Researcher: The target is the disulphide bond corrector protein DsbC from Terriglobus, possibly a single domain of it, and the binder is a nanobody.

Target sequence: MRKVLAALAVLLISTAGATAQRPGSVQWSASVKPSAHAGEYVVELHADVESGWHVYSAKQAPGGPLPLVIRVEQGAPFSLDGAITGSNPIQHHDASFNLDTEYFTGTFLLDVPVKSTTQGPGDVPLAVRFQMCSDTTCMPPRTIHLVAKVNAS

Starting nanobody: EVQLVESGGGLVQAGDSLRLSCTASGRTDDIFAMAWFRQAPGKEREFVSVIQWESGFTDYADSVRGRFSISADSAKNTVYLQMNSLKPEDTAVYYCAVKGWPRGRNYRDVNAYAHWGQGTQVTVSS

The predicted pose of the binder on its target:
Amino acid sequence: MRKVLAALAVLLISTAGATAQRPGSVQWSASVKPSAHAGEYVVELHADVESGWHVYSAKQAPGGPLPLVIRVEQGAPFSLDGAITGSNPIQHHDASFNLDTEYFTGTFLLDVPVKSTTQGPGDVPLAVRFQMCSDTTCMPPRTIHLVAKVNAS
Amino acid sequence: EVQLVESGGGLVQAGDSLRLSCTASGRTDDIFAMAWFRQAPGKEREFVSVIQWESGFTDYADSVRGRFSISADSAKNTVYLQMNSLKPEDTAVYYCAVKGWPRGRNYRDVNAYAHWGQGTQVTVSS
Repeated sequence: MRKVLAALAVLLISTAGATAQRPGSVQWSASVKPSAHAGEYVVELHADVESGWHVYSAKQAPGGPLPLVIRVEQGAPFSLDGAITGSNPIQHHDASFNLDTEYFTGTFLLDVPVKSTTQGPGDVPLAVRFQMCSDTTCMPPRTIHLVAKVNAS
Repeated sequence: EVQLVESGGGLVQAGDSLRLSCTASGRTDDIFAMAWFRQAPGKEREFVSVIQWESGFTDYADSVRGRFSISADSAKNTVYLQMNSLKPEDTAVYYCAVKGWPRGRNYRDVNAYAHWGQGTQVTVSS
């Protein structure tokens, strides 16, 4: 009797035998580059993409992975002031989608030009919508929210 | 898990129109694409049309291009198949299917789709 009860208790504890693949991660941060012109700023977005994963760039063909989209959120005295530049994406033909794709791996930077509608310092609220895949799995697209602080001093 | 509910099938005459709908419920945040397939008696299930949920990208089998139109109402988690100028060759059971965000599968490949509706019969008399 005692030996059978011990075996049943062990089986009840071990129900978590299947380990799901952890979702891919990317660490985002935002800072403001120094500017010589009041009211004109460049927000630098910094991303660290988990090894084995990639984040798709802003230029994507329809029907495949979704493009990176960056916007200044409503209600703040800032707006986009030109093209987003920065790190060069990797160009790759994706056999799974049968499409040419562009993506980032590892560490990358994006320069987001913004202007102040009030000409002053403040918080620049950004929304970043992105999609990431590994060789075997794609995550659904996600939106994250960042704040870049334009200092008065 | 995703559940799919189809409607709109029926018996019509050649040249008529029908509108099929398919509503997805449950875990709909994983949906990459929704598609229609059809299976005529004695034939394999064949691709009809697909819509990529978020981008609105569409594709059609050559046999239906110009006659069928796929659309989505994302607020209702619903896709529609408008079937115009129906022919006897369009007679089949029509299936709604959902493709998640996996890699390695084509939109037109029946094996790329994880969840299927029960099917709705469309019969086109000559």

How does it sit?

Modeller: Every pose here is modelled, and every verdict on binding is a prediction from that model, with nothing measured. Numbering runs sequentially along each chain, without an antibody scheme.

The binder's CDR2 meets a target loop: F57 lies against P62 and G63, and Q52 hydrogen-bonds to the backbone of G63 and G64. Binder E54 touches target L66 and forms a salt bridge with R129. From CDR1, F32 covers target G64 and F97. In CDR3, W101 rests on target L66, Q131, P140 and P141, R103 pairs with target D94, and Y107 reaches target G63.

Researcher: We call the best design so far the parent, and compare each candidate with it. What does K99->L in the binder's CDR3 do? The lysine has no stable contact with the target.

Modeller: The calculation disfavors it, and the candidate cannot be placed reliably. Contacts don't explain this, though the lysine may support the shape of CDR3. K99 stays.

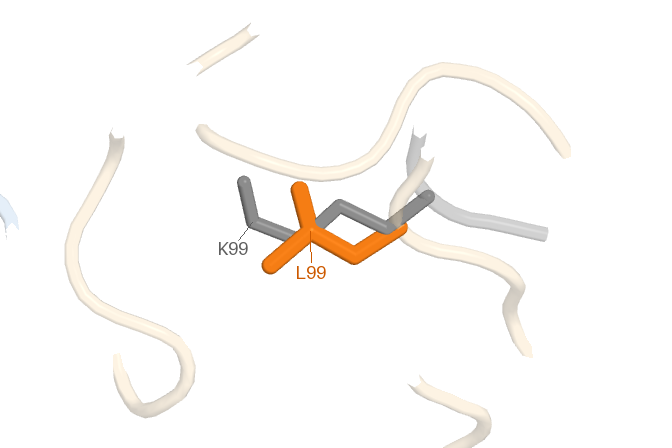
Binder mutation K99->L has no target residue near enough to draw; close-ups show the old side chain in gray, the new in orange and target residues in blue. Here and below, any dashes link polar atoms that lie close in one sampled model; the text counts only contacts that most of the models share.

Researcher: And F57->S in CDR2, where the ring lies against target P62 and G63?

Modeller: It is disfavored, so F57 is kept. No dependable pose emerges. Proline and glycine offer a shallow surface that suits a flat ring, and serine is probably too small and polar to cover it.

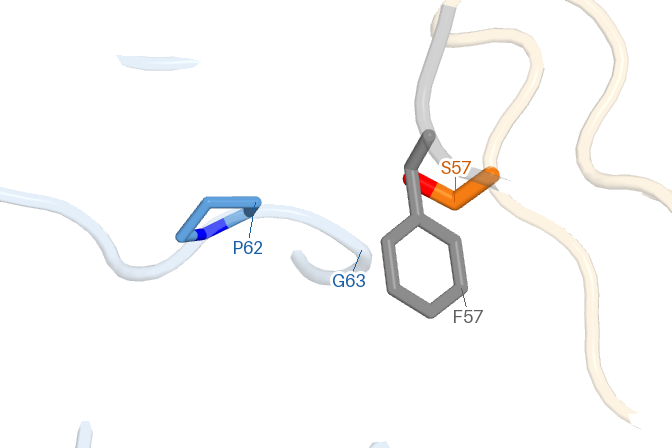
Binder mutation F57->S is shown with target P62 and G63.

Researcher: Q52 in CDR2 touches target G63 and hydrogen-bonds to the backbone there and at G64. What about Q52->N?

Modeller: The parent is favored over this candidate, whose placement is uncertain. Asparagine keeps the amide but is one carbon shorter, so it may fail to reach that backbone.

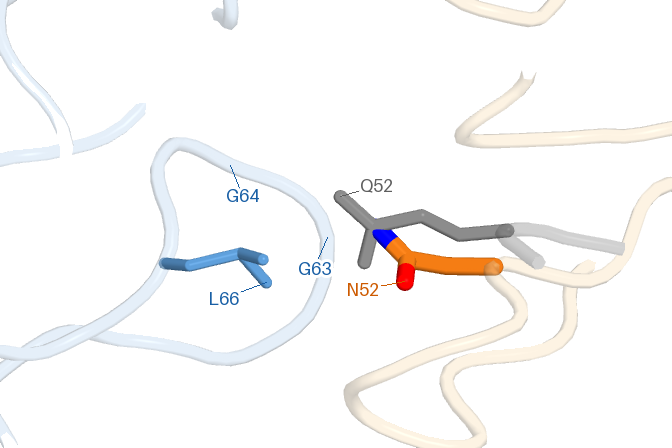
Binder mutation Q52->N is shown with target G63, G64 and L66.

Researcher: R103->G changes CDR3. Besides its salt bridge to target D94, the arginine hydrogen-bonds to the D135 backbone and lies along D135, T136 and C138.

Modeller: That mutation is disfavored by the calculation and dropped. The model finds no trustworthy pose. Glycine gives up both charge and reach, which likely removes an anchor, and it may also loosen the loop.

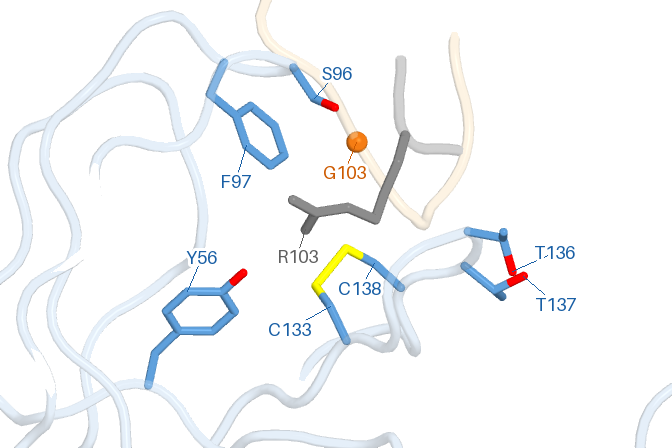
The R103->G variant is laid onto the earlier design's pose, with target Y56, S96, F97, C133, T136, T137 and C138.

Researcher: How does A114->D fare? This CDR3 alanine makes no lasting target contact.

Modeller: The calculation has no real preference, so the parent stands. Aspartate also stays clear of the target, presumably leaving its charge to the solvent.

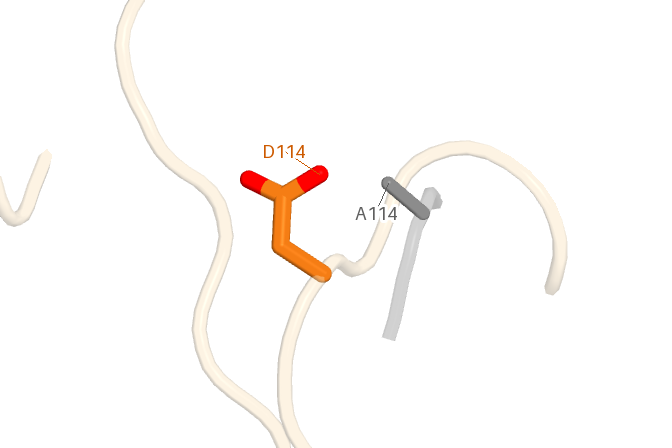
Binder mutation A114->D is shown, with no target residue close enough to draw.

Researcher: N106 in CDR3 also lacks a consistent contact. What happens with N106->H?

Modeller: This candidate is favored and becomes the parent. Histidine brushes target S96, F97 and N98. Its larger, polar ring may suit that mixed polar and aromatic patch, although such light contact is only a tentative explanation.

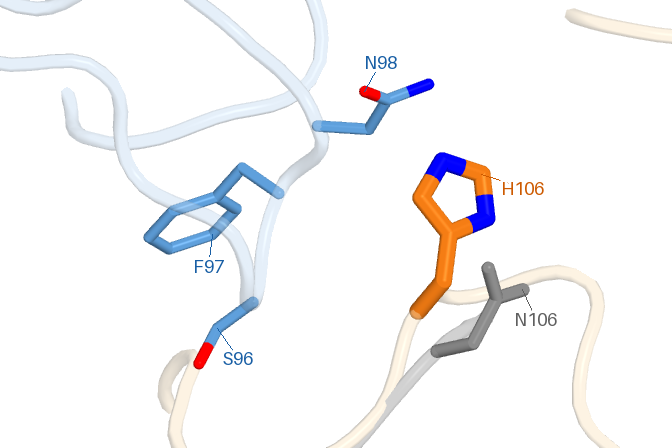
Binder mutation N106->H is shown with target S96, F97 and N98.

Researcher: With H106 in place, consider P102->T in CDR3. The proline just grazes target C138.

Modeller: The calculation favors threonine, and it is carried forward. T102 holds no steady contact itself, but its neighbour W101 gains target P65, while binder Q52 stops resting against target G63. Replacing the rigid proline may let CDR3 settle differently.

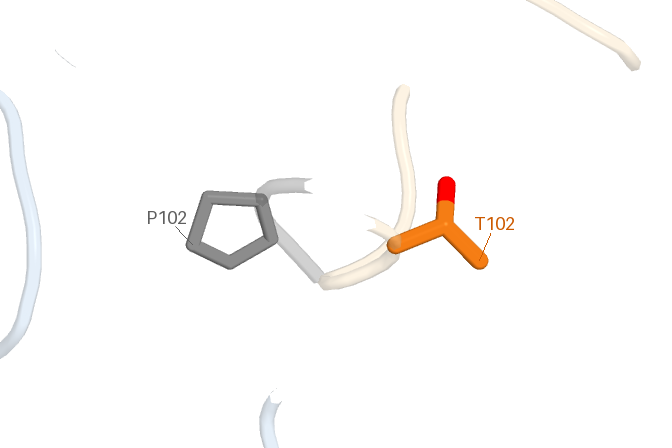
For P102->T, the old binder is laid onto the new pose, with no target residue close enough to draw.

Researcher: In this parent, F32 of CDR1 covers target G63, G64 and F97. What does F32->V do?

Modeller: Valine is disfavored and not adopted. It loses regular contact with the target, and binder W101 loses target P65. Binder R103 trades target T137 and C138 for F97 and D135, and binder Q52 regains G63. A short, branched, nonpolar side chain seems a poor match here.

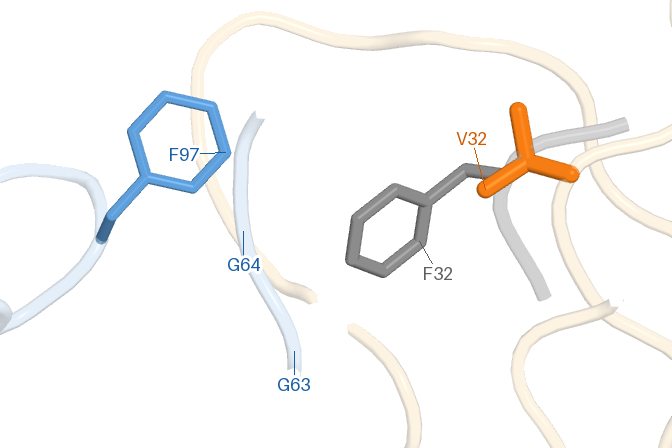
Binder mutation F32->V is shown with target G63, G64 and F97.

Researcher: And F32->Q, replacing the same ring over target G63, G64 and F97?

Modeller: Glutamine is strongly favored, giving a new parent. Q32 only skims target F97, and binder R103 loses C138. In CDR2, however, Q52 gains close contact and a backbone hydrogen bond with target G63, and S55 meets target P62. The benefit looks indirect: a flexible, polar side chain may let CDR2 seat better. Simply removing the ring cannot be enough, since valine does that too.

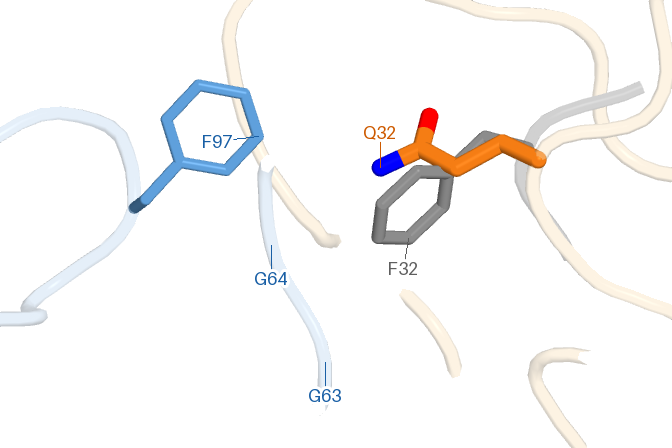
Binder mutation F32->Q is shown with target G63, G64 and F97.

Researcher: Y107 in CDR3 lies against target G63 and hydrogen-bonds to its backbone. What about Y107->F?

Modeller: It is neither favored nor disfavored, and tyrosine remains. Phenylalanine lacks the hydroxyl and touches G63 only lightly. Binder R105 switches its backbone hydrogen bond from target F97 to G63, which may compensate, while binder R103 loses target S96.

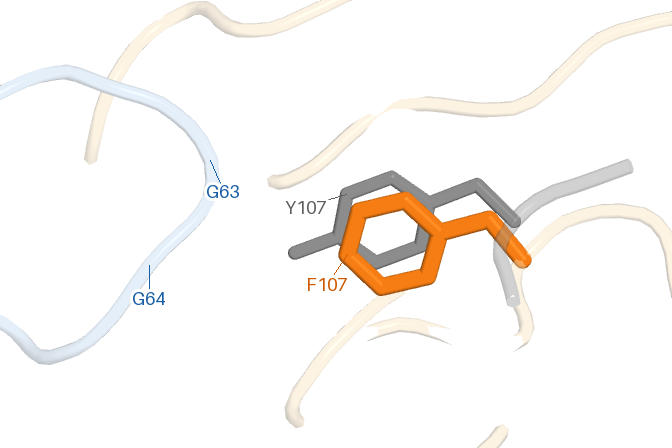
Binder mutation Y107->F is shown with target G63 and G64.

Researcher: D29 in CDR1 has faint contact with target P140 and P141. How does D29->M compare?

Modeller: The two come out about level, so D29 stays. Methionine does settle against P141, a reasonable nonpolar pairing, but this apparently peripheral contact adds little to predicted binding.

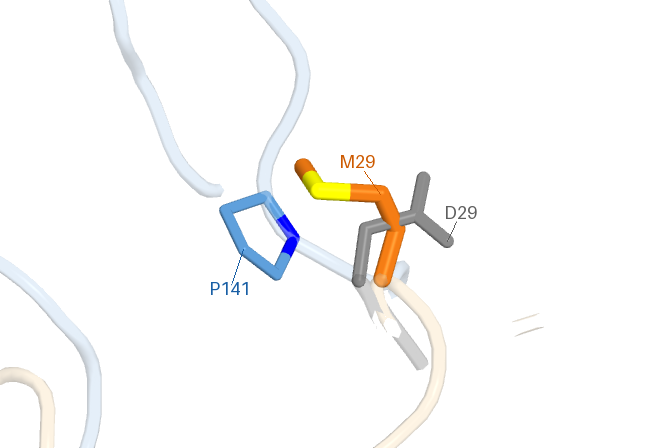
Binder mutation D29->M is shown with target P141.

Researcher: What about T102->Y in CDR3? In the current parent, the threonine lightly touches target F97 and C138.

Modeller: The calculation disfavors it heavily, and T102 is retained. Tyrosine reaches target Q21 and T137, and the pose shifts. Binder Q32 and G104 gain hydrogen bonds to the target backbone at G63 and F97 respectively, but binder D30 loses P140, and binder S55 loses P62 and its bond to G63. The bulky ring probably displaces the nanobody from a better fit.

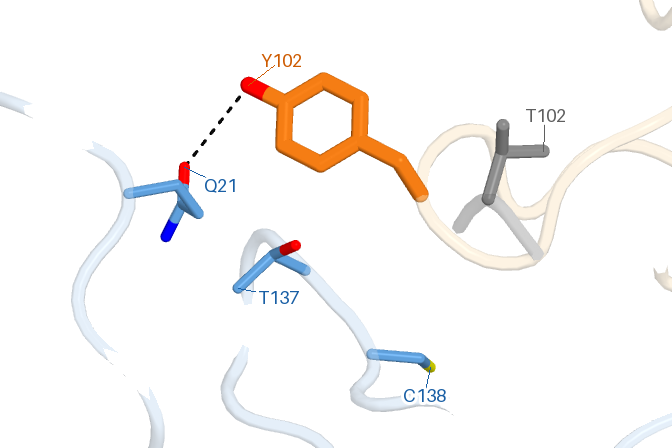
Binder mutation T102->Y is shown with target Q21, T137 and C138.

Researcher: R103 now pairs with target D94, lies along S96, F97, D135 and T136, and hydrogen-bonds to the backbone of S134 and D135. What does R103->Q do?

Modeller: It is disfavored by a wide margin, so arginine stays. Glutamine merely brushes target S96, T136 and T137. Binder H106 gains a backbone bond to target S96, but binder D30, Q52 and S55 all lose interactions. Together with the glycine result, this suggests the site needs arginine's length and positively charged, hydrogen-bonding tip.

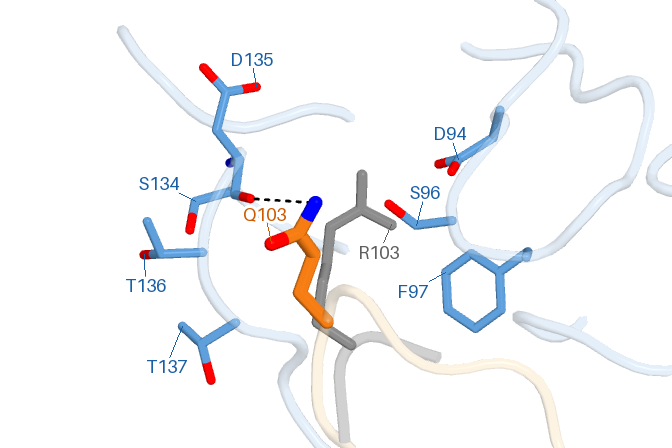
Binder mutation R103->Q is shown with target D94, S96, F97, S134, D135, T136 and T137.

Researcher: G104 in CDR3 sits in slight contact with target S96 and F97. And G104->S?

Modeller: The calculation is indifferent, leaving the parent unchanged. Serine keeps the same light contacts, and binder R105 gains a hydrogen bond to the target's N98 backbone. There appears to be room for a small side chain, but no clear reward.

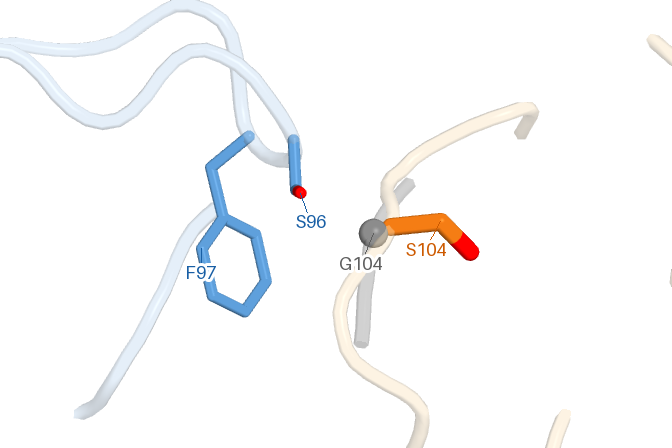
Binder mutation G104->S is shown with target S96 and F97.

Researcher: What about Y107->K, replacing the CDR3 tyrosine that rests on target G63 and bonds to its backbone?

Modeller: Lysine is sharply disfavored and discarded. It keeps the hydrogen bond but loses the close fit against G63. Binder E54 and W101 pick up contacts, while binder D30 loses target P140, Q52 its bond to G63, and S55 its contact with P62. Since phenylalanine is tolerated without that hydrogen bond, the ring probably matters more, though lysine's charge could also hurt.

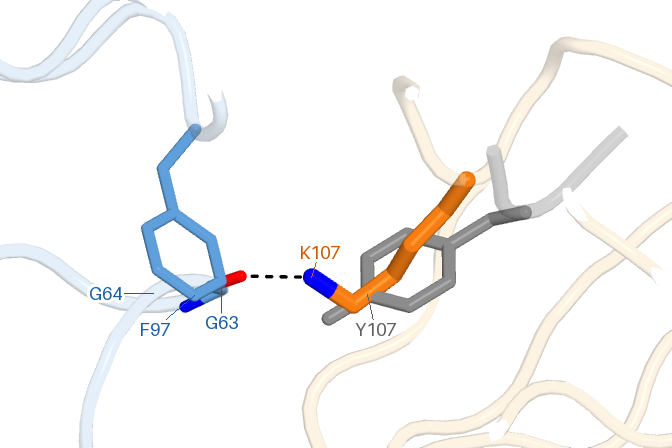
Binder mutation Y107->K is shown with target G63, G64 and F97.

Researcher: And D29->E, at the CDR1 aspartate that grazes target P140 and P141?

Modeller: Neither is favored over the other, so aspartate remains. Glutamate grazes the same prolines. Binder R103 gains target C138 and a hydrogen bond to Y56 but loses S96, and binder D30 loses P140. As with methionine, the position seems permissive.

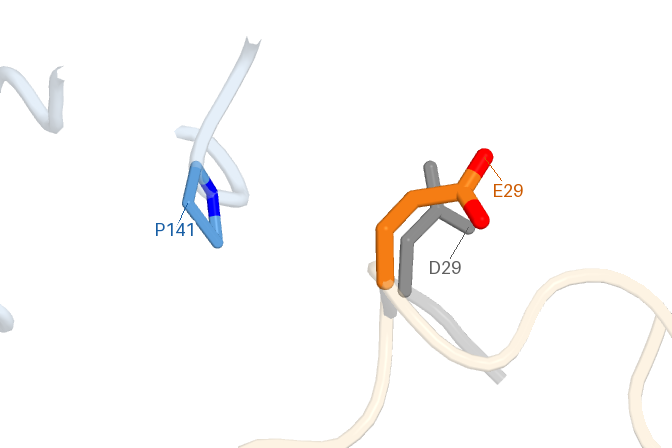
Binder mutation D29->E is shown with target P141.

Researcher: Which design comes out best overall?

Modeller: The one carrying F32->Q, P102->T and N106->H. The calculation favors it greatly over the start, and its predicted interface is confident.

Final sequence: EVQLVESGGGLVQAGDSLRLSCTASGRTDDIQAMAWFRQAPGKEREFVSVIQWESGFTDYADSVRGRFSISADSAKNTVYLQMNSLKPEDTAVYYCAVKGWTRGRHYRDVNAYAHWGQGTQVTVSS

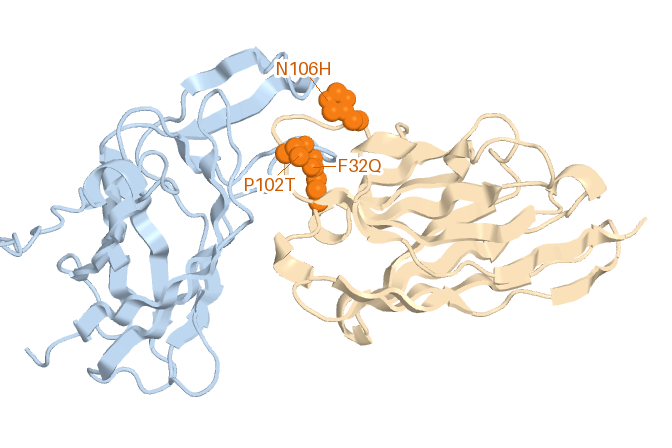
The whole final complex shows the target in pale blue and the binder in pale orange, with side chains that differ from the start as orange spheres.

Researcher: What does this target want from a binder?

Modeller: The predictions favor covering the target's P62 to G64 loop with aromatic rings at binder positions 57 and 107, and reaching its backbone with glutamine at 52, joined by S55. They also favor arginine at 103, spanning target D94 and the backbone of S134 and D135. Binder W101 covers the patch around target P65, L66, P140 and P141, and binder R105 meets F97 and L99, though neither is tested by mutation.

Around these anchors, the binder does best with glutamine at 32, threonine at 102, histidine at 106 and lysine kept at 99, despite their slight or absent contacts. Positions 29, 104 and 114 tolerate the changes tried. The predictions argue against shortening Q52 or R103, removing the ring at 57 or 107, and placing valine at 32 or a bulky ring at 102.